Interviewer: What is the target, and where is the site?

Designer: It is a HicA family toxin, part of a toxin-antitoxin addiction module. The site spans helices, neighboring loops and a little strand.

Interviewer: Here is the target sequence: MNRLPVISGKELCRTLEKIGYFIDHQTGSHIILRHESPPYRRLTVPDHKEIAKGTLRAIIRQAGLTVEEFKELLL

And here is the starting antibody Fv: VH: QVQLQESGAGLVKPSETLSLTCGVAGGSISGYVWSWIRQPPGKGLEWIGEILQGGLTHYNPSLKSRVTISVDTSKSQFSLKLSSVTAADTAVYYCARGELDEGLPGAFAYWGQGTLVTVSS VL: DIQMTQSPSILSASVGDRVTITCRASQSDVDSVAWYQQKPGKAPTLVIYDTSKLYSGVPSRFSGTESGTEFTLTISSLQPDDFATYYCQQGYSDPLTFGQGTKLEIK

Structure prediction before any mutation:
Amino acid sequence: MNRLPVISGKELCRTLEKIGYFIDHQTGSHIILRHESPPYRRLTVPDHKEIAKGTLRAIIRQAGLTVEEFKELLL
Amino acid sequence: QVQLQESGAGLVKPSETLSLTCGVAGGSISGYVWSWIRQPPGKGLEWIGEILQGGLTHYNPSLKSRVTISVDTSKSQFSLKLSSVTAADTAVYYCARGELDEGLPGAFAYWGQGTLVTVSS
Amino acid sequence: DIQMTQSPSILSASVGDRVTITCRASQSDVDSVAWYQQKPGKAPTLVIYDTSKLYSGVPSRFSGTESGTEFTLTISSLQPDDFATYYCQQGYSDPLTFGQGTKLEIK
């Protein structure tokens, strides 16, 4: 098994779109996502070429995913 | 600094519901992960679950069917309910604060003092 | 679930000794390991977070390292205050899991 990969903010957004998130808007270096279904979660994704490990894990948890579920989405 | 304190009944009968509250003082509820962790007497630590911003919960699969964690932001409290208890649920119960950001990934720097809950008829 | 297998279960040592406690993760993707110290009747206290980072106020004789699936807590020169039970914990994936503990006792 491999550790979580280093990914960009844009790649993270594309991955989250697979589970019902969409880009609402961007404020500076931060992309704001919203979920299409209740409870309409809001996520903030840094528009960086490489997202820090702790930040990625925090976003995965806030999206309601386990690390394992997220890794499956990347495939 | 933030201080956590568990409260609730220390004795619960088998098949009933264990109910605990963690009071949070000296800090904000929002922006953090609020967790329950337990330790049977003389044994190791078991993570029960957590509640995040927006009411999102993650539970240990071994307990998921019996666990409810909730937060009351107006009272700066979060709570644990564990239904259908048995003697195996006898433990010291801790509340703890985790971080959402990369500062302390998956770690707990702030713990309550712990409260023993005994399940006995 | 990720199992954290901690060894030894009991470690006897003298003041001034260099001691090591290990945790082995059941899978190769585990990181974000924390180490806790617990004294009888007290809550655990954070010593190391993110595998190797020393928590604020913890003496510099404590350190954490990793090699493959093994995570190690080292106390470079054991002091009387260090006799306690130590737990590792993976912060990588739910459910968060702890090692079974190592009781560090006076020889």

How should we read the trials?

Designer: Every structure and outcome comes from computer prediction, with nothing measured in an assay. H: and L: mark the binder's heavy and light chains, target residues have no prefix, and numbering is sequential along each chain. Each trial is compared with the baseline, the best design so far.

Interviewer: What does Y to S at position L:92 do?

Designer: The starting design has no reliable placement on the target, so this CDR-L3 tyrosine has no contacts to assign. Computed binding goes down. Losing an aromatic surface may matter, but that is a guess.

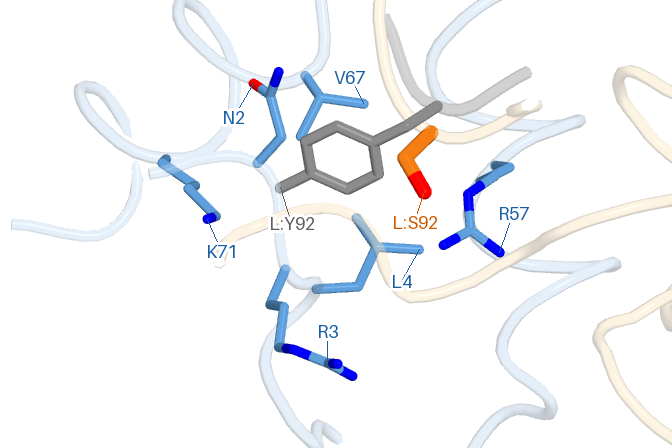
Y to S at position L:92, with the old side chain gray, the new one orange, and target residues including L4, R57, V67 and K71 blue. Throughout, dashed lines are the polar contacts of just the one model drawn; the text goes by what most predictions agree on, which may be fewer bonds.

Interviewer: And L to F at position H:56, in CDR-H2?

Designer: The leucine's partners are likewise unknown. The calculation disfavors the bulkier phenylalanine, with no dependable structure to say why.

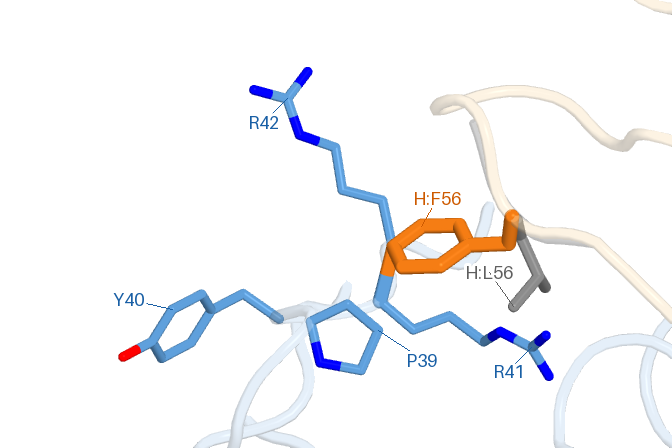
L to F at position H:56 near target Y40, R41 and R42, with the old binder laid onto the new pose.

Interviewer: What about L to Y at position H:52 with H to E at position H:58?

Designer: Neither CDR-H2 residue has established contacts. Predicted binding is reduced, and the placement stays too uncertain to explain it.

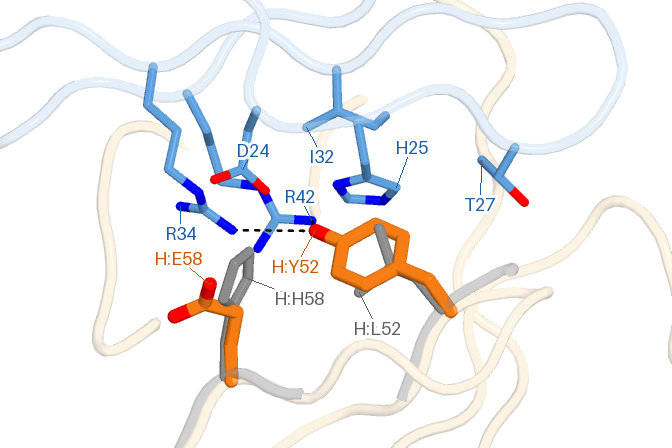
L to Y at position H:52 and H to E at position H:58 near target H25, R34 and R42, with the old binder laid onto the new pose.

Interviewer: Suppose we pair E to Y at position H:102 with G to Y at position L:91?

Designer: These sit in CDR-H3 and CDR-L3, with unresolved partners. Together the tyrosines are predicted to diminish binding, for no clear structural reason.

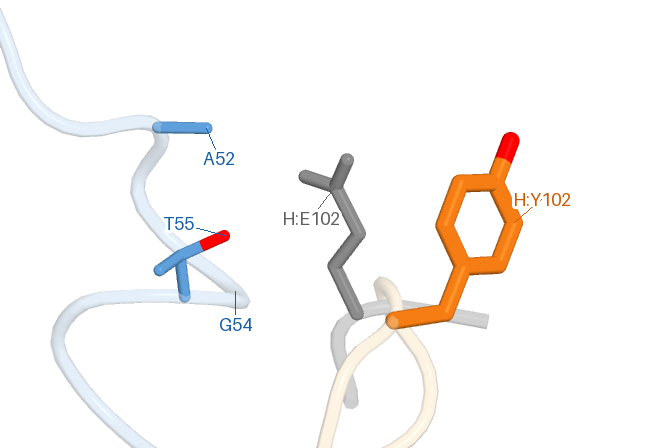
E to Y at position H:102, with target A52, G54 and T55.

Interviewer: How about G to K at position H:106 and D to S at position L:29?

Designer: What the CDR-H3 glycine and CDR-L1 aspartate touch is unclear. Computed binding goes down, so the start remains the baseline. Both mutations make the binder more positive, though no contacts tie that to the result.

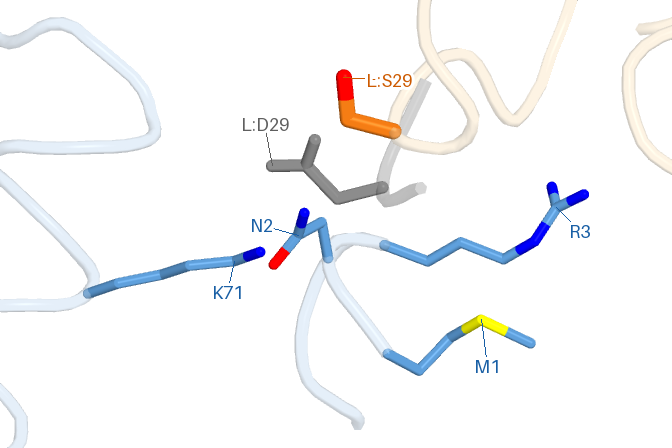
D to S at position L:29, with target M1, N2, R3 and K71.

Interviewer: What happens with S to D at position L:93?

Designer: This CDR-L3 serine has no assignable contacts either. Predicted binding is greatly improved, and this becomes the baseline. The complex now has a well-defined arrangement, with L:D93 resting against T66 and V67 and hydrogen bonding to the backbone of V67 and E68. Those two begin a helix, where exposed backbone NH groups suit a carboxylate. That probably outweighs the negative charge of nearby E68.

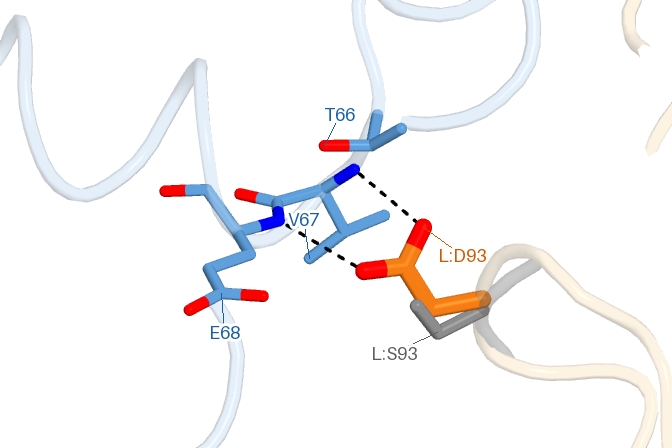
S to D at position L:93, with target T66, V67 and E68.

Interviewer: And H to E at position H:58, this time alone?

Designer: The histidine lies against R61 and G64 and hydrogen bonds to the R61 backbone. Computed binding goes down sharply, and the placement becomes unreliable again. Histidine can donate a hydrogen bond to a backbone carbonyl, whereas charged glutamate cannot, which may explain the loss despite the neighboring arginine.

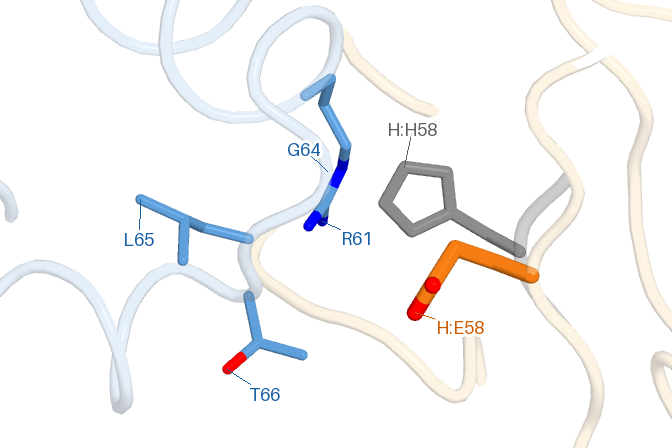
H to E at position H:58, with target R61, G64, L65 and T66.

Interviewer: What of L to V at position H:56 with P to V at position H:105?

Designer: The leucine contacts Q62 and G64, while the CDR-H3 proline has no consistent partner. The pair is favored by the calculation and joins the baseline. H:V56 sits against R41 and Q62, and H:V105 against R57 and A58. Elsewhere, the H:Q53 backbone bonds to Q62, H:H58 reaches L65, and H:E102 bonds to the G54 backbone, although L:D31 loses its salt bridge to R57. The compact valines may seat both loops better, but neither can be credited alone.

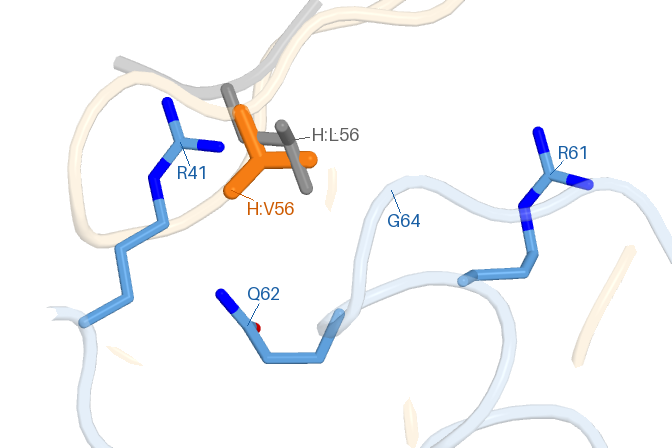
L to V at position H:56, with target R41, R61, Q62 and G64.

Interviewer: How does G to E at position H:54 fare with D to T at position L:94?

Designer: The CDR-H2 glycine only grazes R41, while the CDR-L3 aspartate forms a salt bridge with R61 and touches T66. Computed binding goes up, and both mutations are carried forward. H:E54 lies along R41, bonds to it through its own backbone, and forms a salt bridge with R42. L:T94 just brushes R61 and T66. The new heavy-chain contacts plausibly outweigh the lost bridge, though the two effects are not separated.

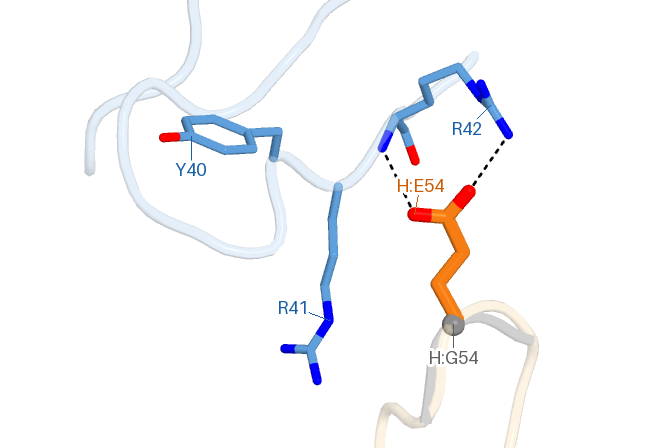
G to E at position H:54, with target Y40, R41 and R42.

Interviewer: What about G to I at position H:106 plus L to E at position L:96?

Designer: Both original residues, in CDR-H3 and CDR-L3, make only glancing contact with R61. The pair is strongly disfavored by the calculation. Yet the isoleucine meets R61, the glutamate forms a salt bridge with it, and L:D31 regains its bridge to R57. Meanwhile H:E102 loses its hold on A52 and G54. Perhaps the added bulk displaces CDR-H3, or burying a charge costs more than the bridge repays.

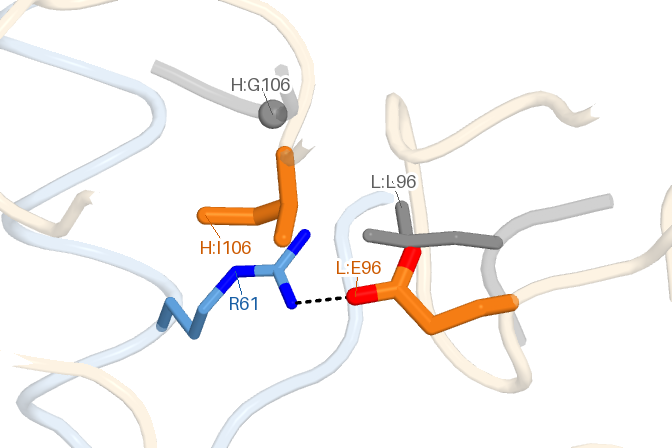
G to I at position H:106 and L to E at position L:96, with target R61.

Interviewer: And L to Y at position H:52 with L to D at position H:100?

Designer: H:L52 nestles against R61 and Q62, and H:L100, in CDR-H3, skims A58. Predicted binding is greatly reduced. The tyrosine keeps only Q62, and the aspartate finds no stable partner. H:Q53 loses its bond to Q62 and H:E54 its packing against R41, suggesting that the larger ring disturbs CDR-H2, though the aspartate could also be responsible.

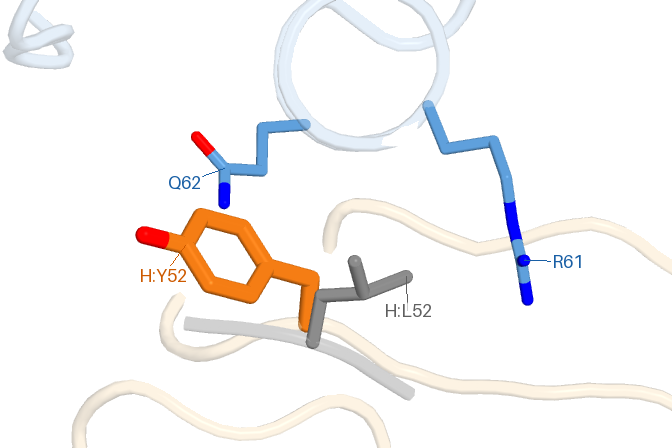
L to Y at position H:52, with target R61 and Q62.

Interviewer: What does H to Y at position H:58 do?

Designer: Here the histidine bonds to the R61 backbone and touches G64 and L65. Tyrosine is predicted to diminish binding. It keeps those contacts, leans on R61 and adds a bond to the L65 backbone, while H:L100 gains contacts too. However, H:Q53 loses its bond to Q62, and H:V56 its contact there. The longer side chain may fit at its neighbors' expense.

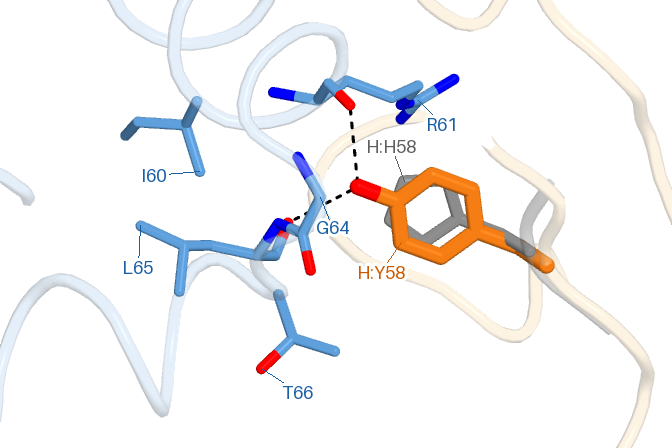
H to Y at position H:58, with target R61, G64 and L65.

Interviewer: How about E to G at position H:54 with H to N at position H:58?

Designer: The glutamate engages R41 and R42, and the histidine R61, G64 and L65. Computed binding goes down. Glycine makes no lasting contact, and asparagine keeps the R61 backbone bond without the packing. H:V56 also lets go of Q62. New bonds from H:E102 to T55 apparently cannot compensate, and either mutation could carry the cost.

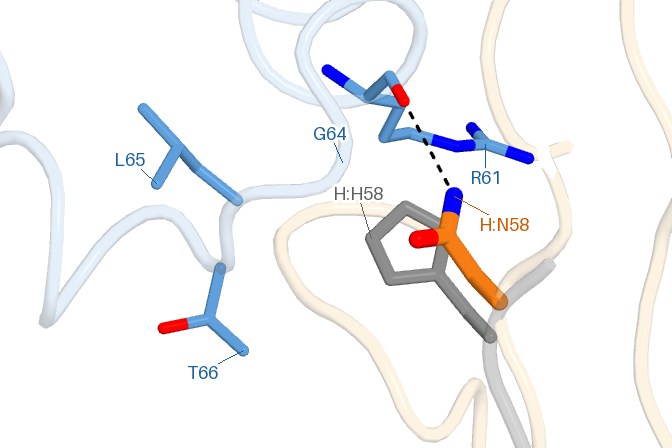
H to N at position H:58, with target R61, G64, L65 and T66.

Interviewer: Suppose G to E at position L:91 accompanies D to I at position L:93?

Designer: The glycine's backbone bonds to R57, and the aspartate holds the helix start at V67 and E68. Predicted binding is reduced by a large margin, and no trustworthy placement remains. Isoleucine's side chain cannot accept the aspartate's hydrogen bonds, a likely cause, but glutamate may also crowd the loop.

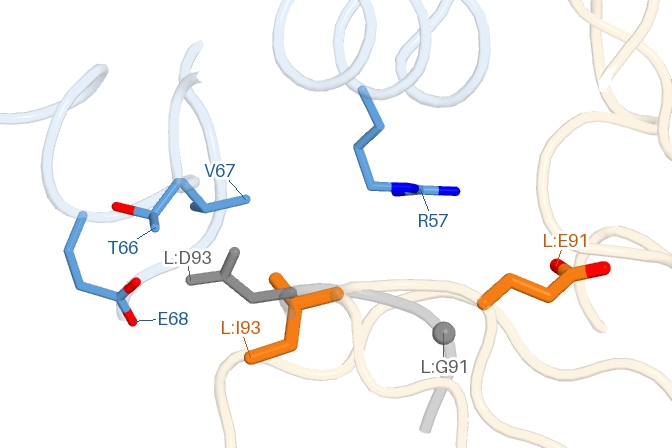
G to E at position L:91 and D to I at position L:93, with target R57, T66, V67 and E68.

Interviewer: And D to Y at position L:29?

Designer: The aspartate touches M1 and R3 and forms a salt bridge with K71. The calculation disfavors this mutation. Tyrosine lies against N2, R3 and E68, but the bridge is gone and L:Y92 loses contact with target L4. Negative charge seems useful here, which also fits the earlier paired trial with serine.

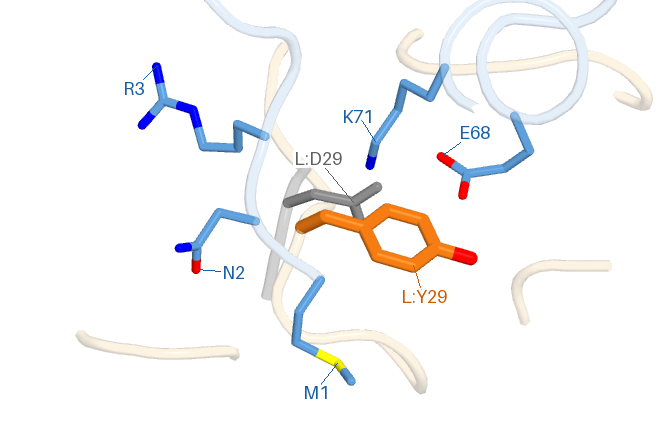
D to Y at position L:29, with target M1, N2, R3, E68 and K71.

Interviewer: Which design is best overall?

Designer: The one combining S to D at position L:93, D to T at position L:94, G to E at position H:54, L to V at position H:56 and P to V at position H:105. Its predicted binding is greatly improved over the start, with a confidently modelled interface.

Its sequence is: VH: QVQLQESGAGLVKPSETLSLTCGVAGGSISGYVWSWIRQPPGKGLEWIGEILQEGVTHYNPSLKSRVTISVDTSKSQFSLKLSSVTAADTAVYYCARGELDEGLVGAFAYWGQGTLVTVSS VL: DIQMTQSPSILSASVGDRVTITCRASQSDVDSVAWYQQKPGKAPTLVIYDTSKLYSGVPSRFSGTESGTEFTLTISSLQPDDFATYYCQQGYDTPLTFGQGTKLEIK

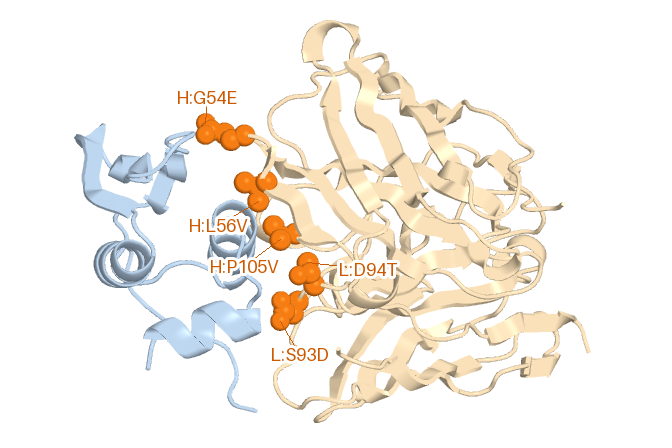
The whole final complex, with the target pale blue, the binder pale orange, and side chains that differ from the start as orange spheres.

Interviewer: So what does this target want from a binder?

Designer: The predictions favor precisely placed acidic side chains. The clearest case is aspartate at L:93, facing the backbone of V67 and E68. Others pair with basic residues: L:D29 with K71, H:E54 with R42 and, though never varied, H:E50 with R61 and framework L:E66 with R3.

Around those, they favor histidine at H:58 for hydrogen bonding and compact packing, and tyrosine at L:92 against target L4, R57 and V67. Paired mutations give weaker support for modest hydrophobic side chains at H:52, H:56 and H:105, glutamate at H:102 beside target G54, and glycine at L:91 and H:106.

They argue against aromatic replacements in CDR-H2 and against adding acids indiscriminately, especially at H:58. In these models, an extra contact or salt bridge need not help when neighboring contacts are lost with it.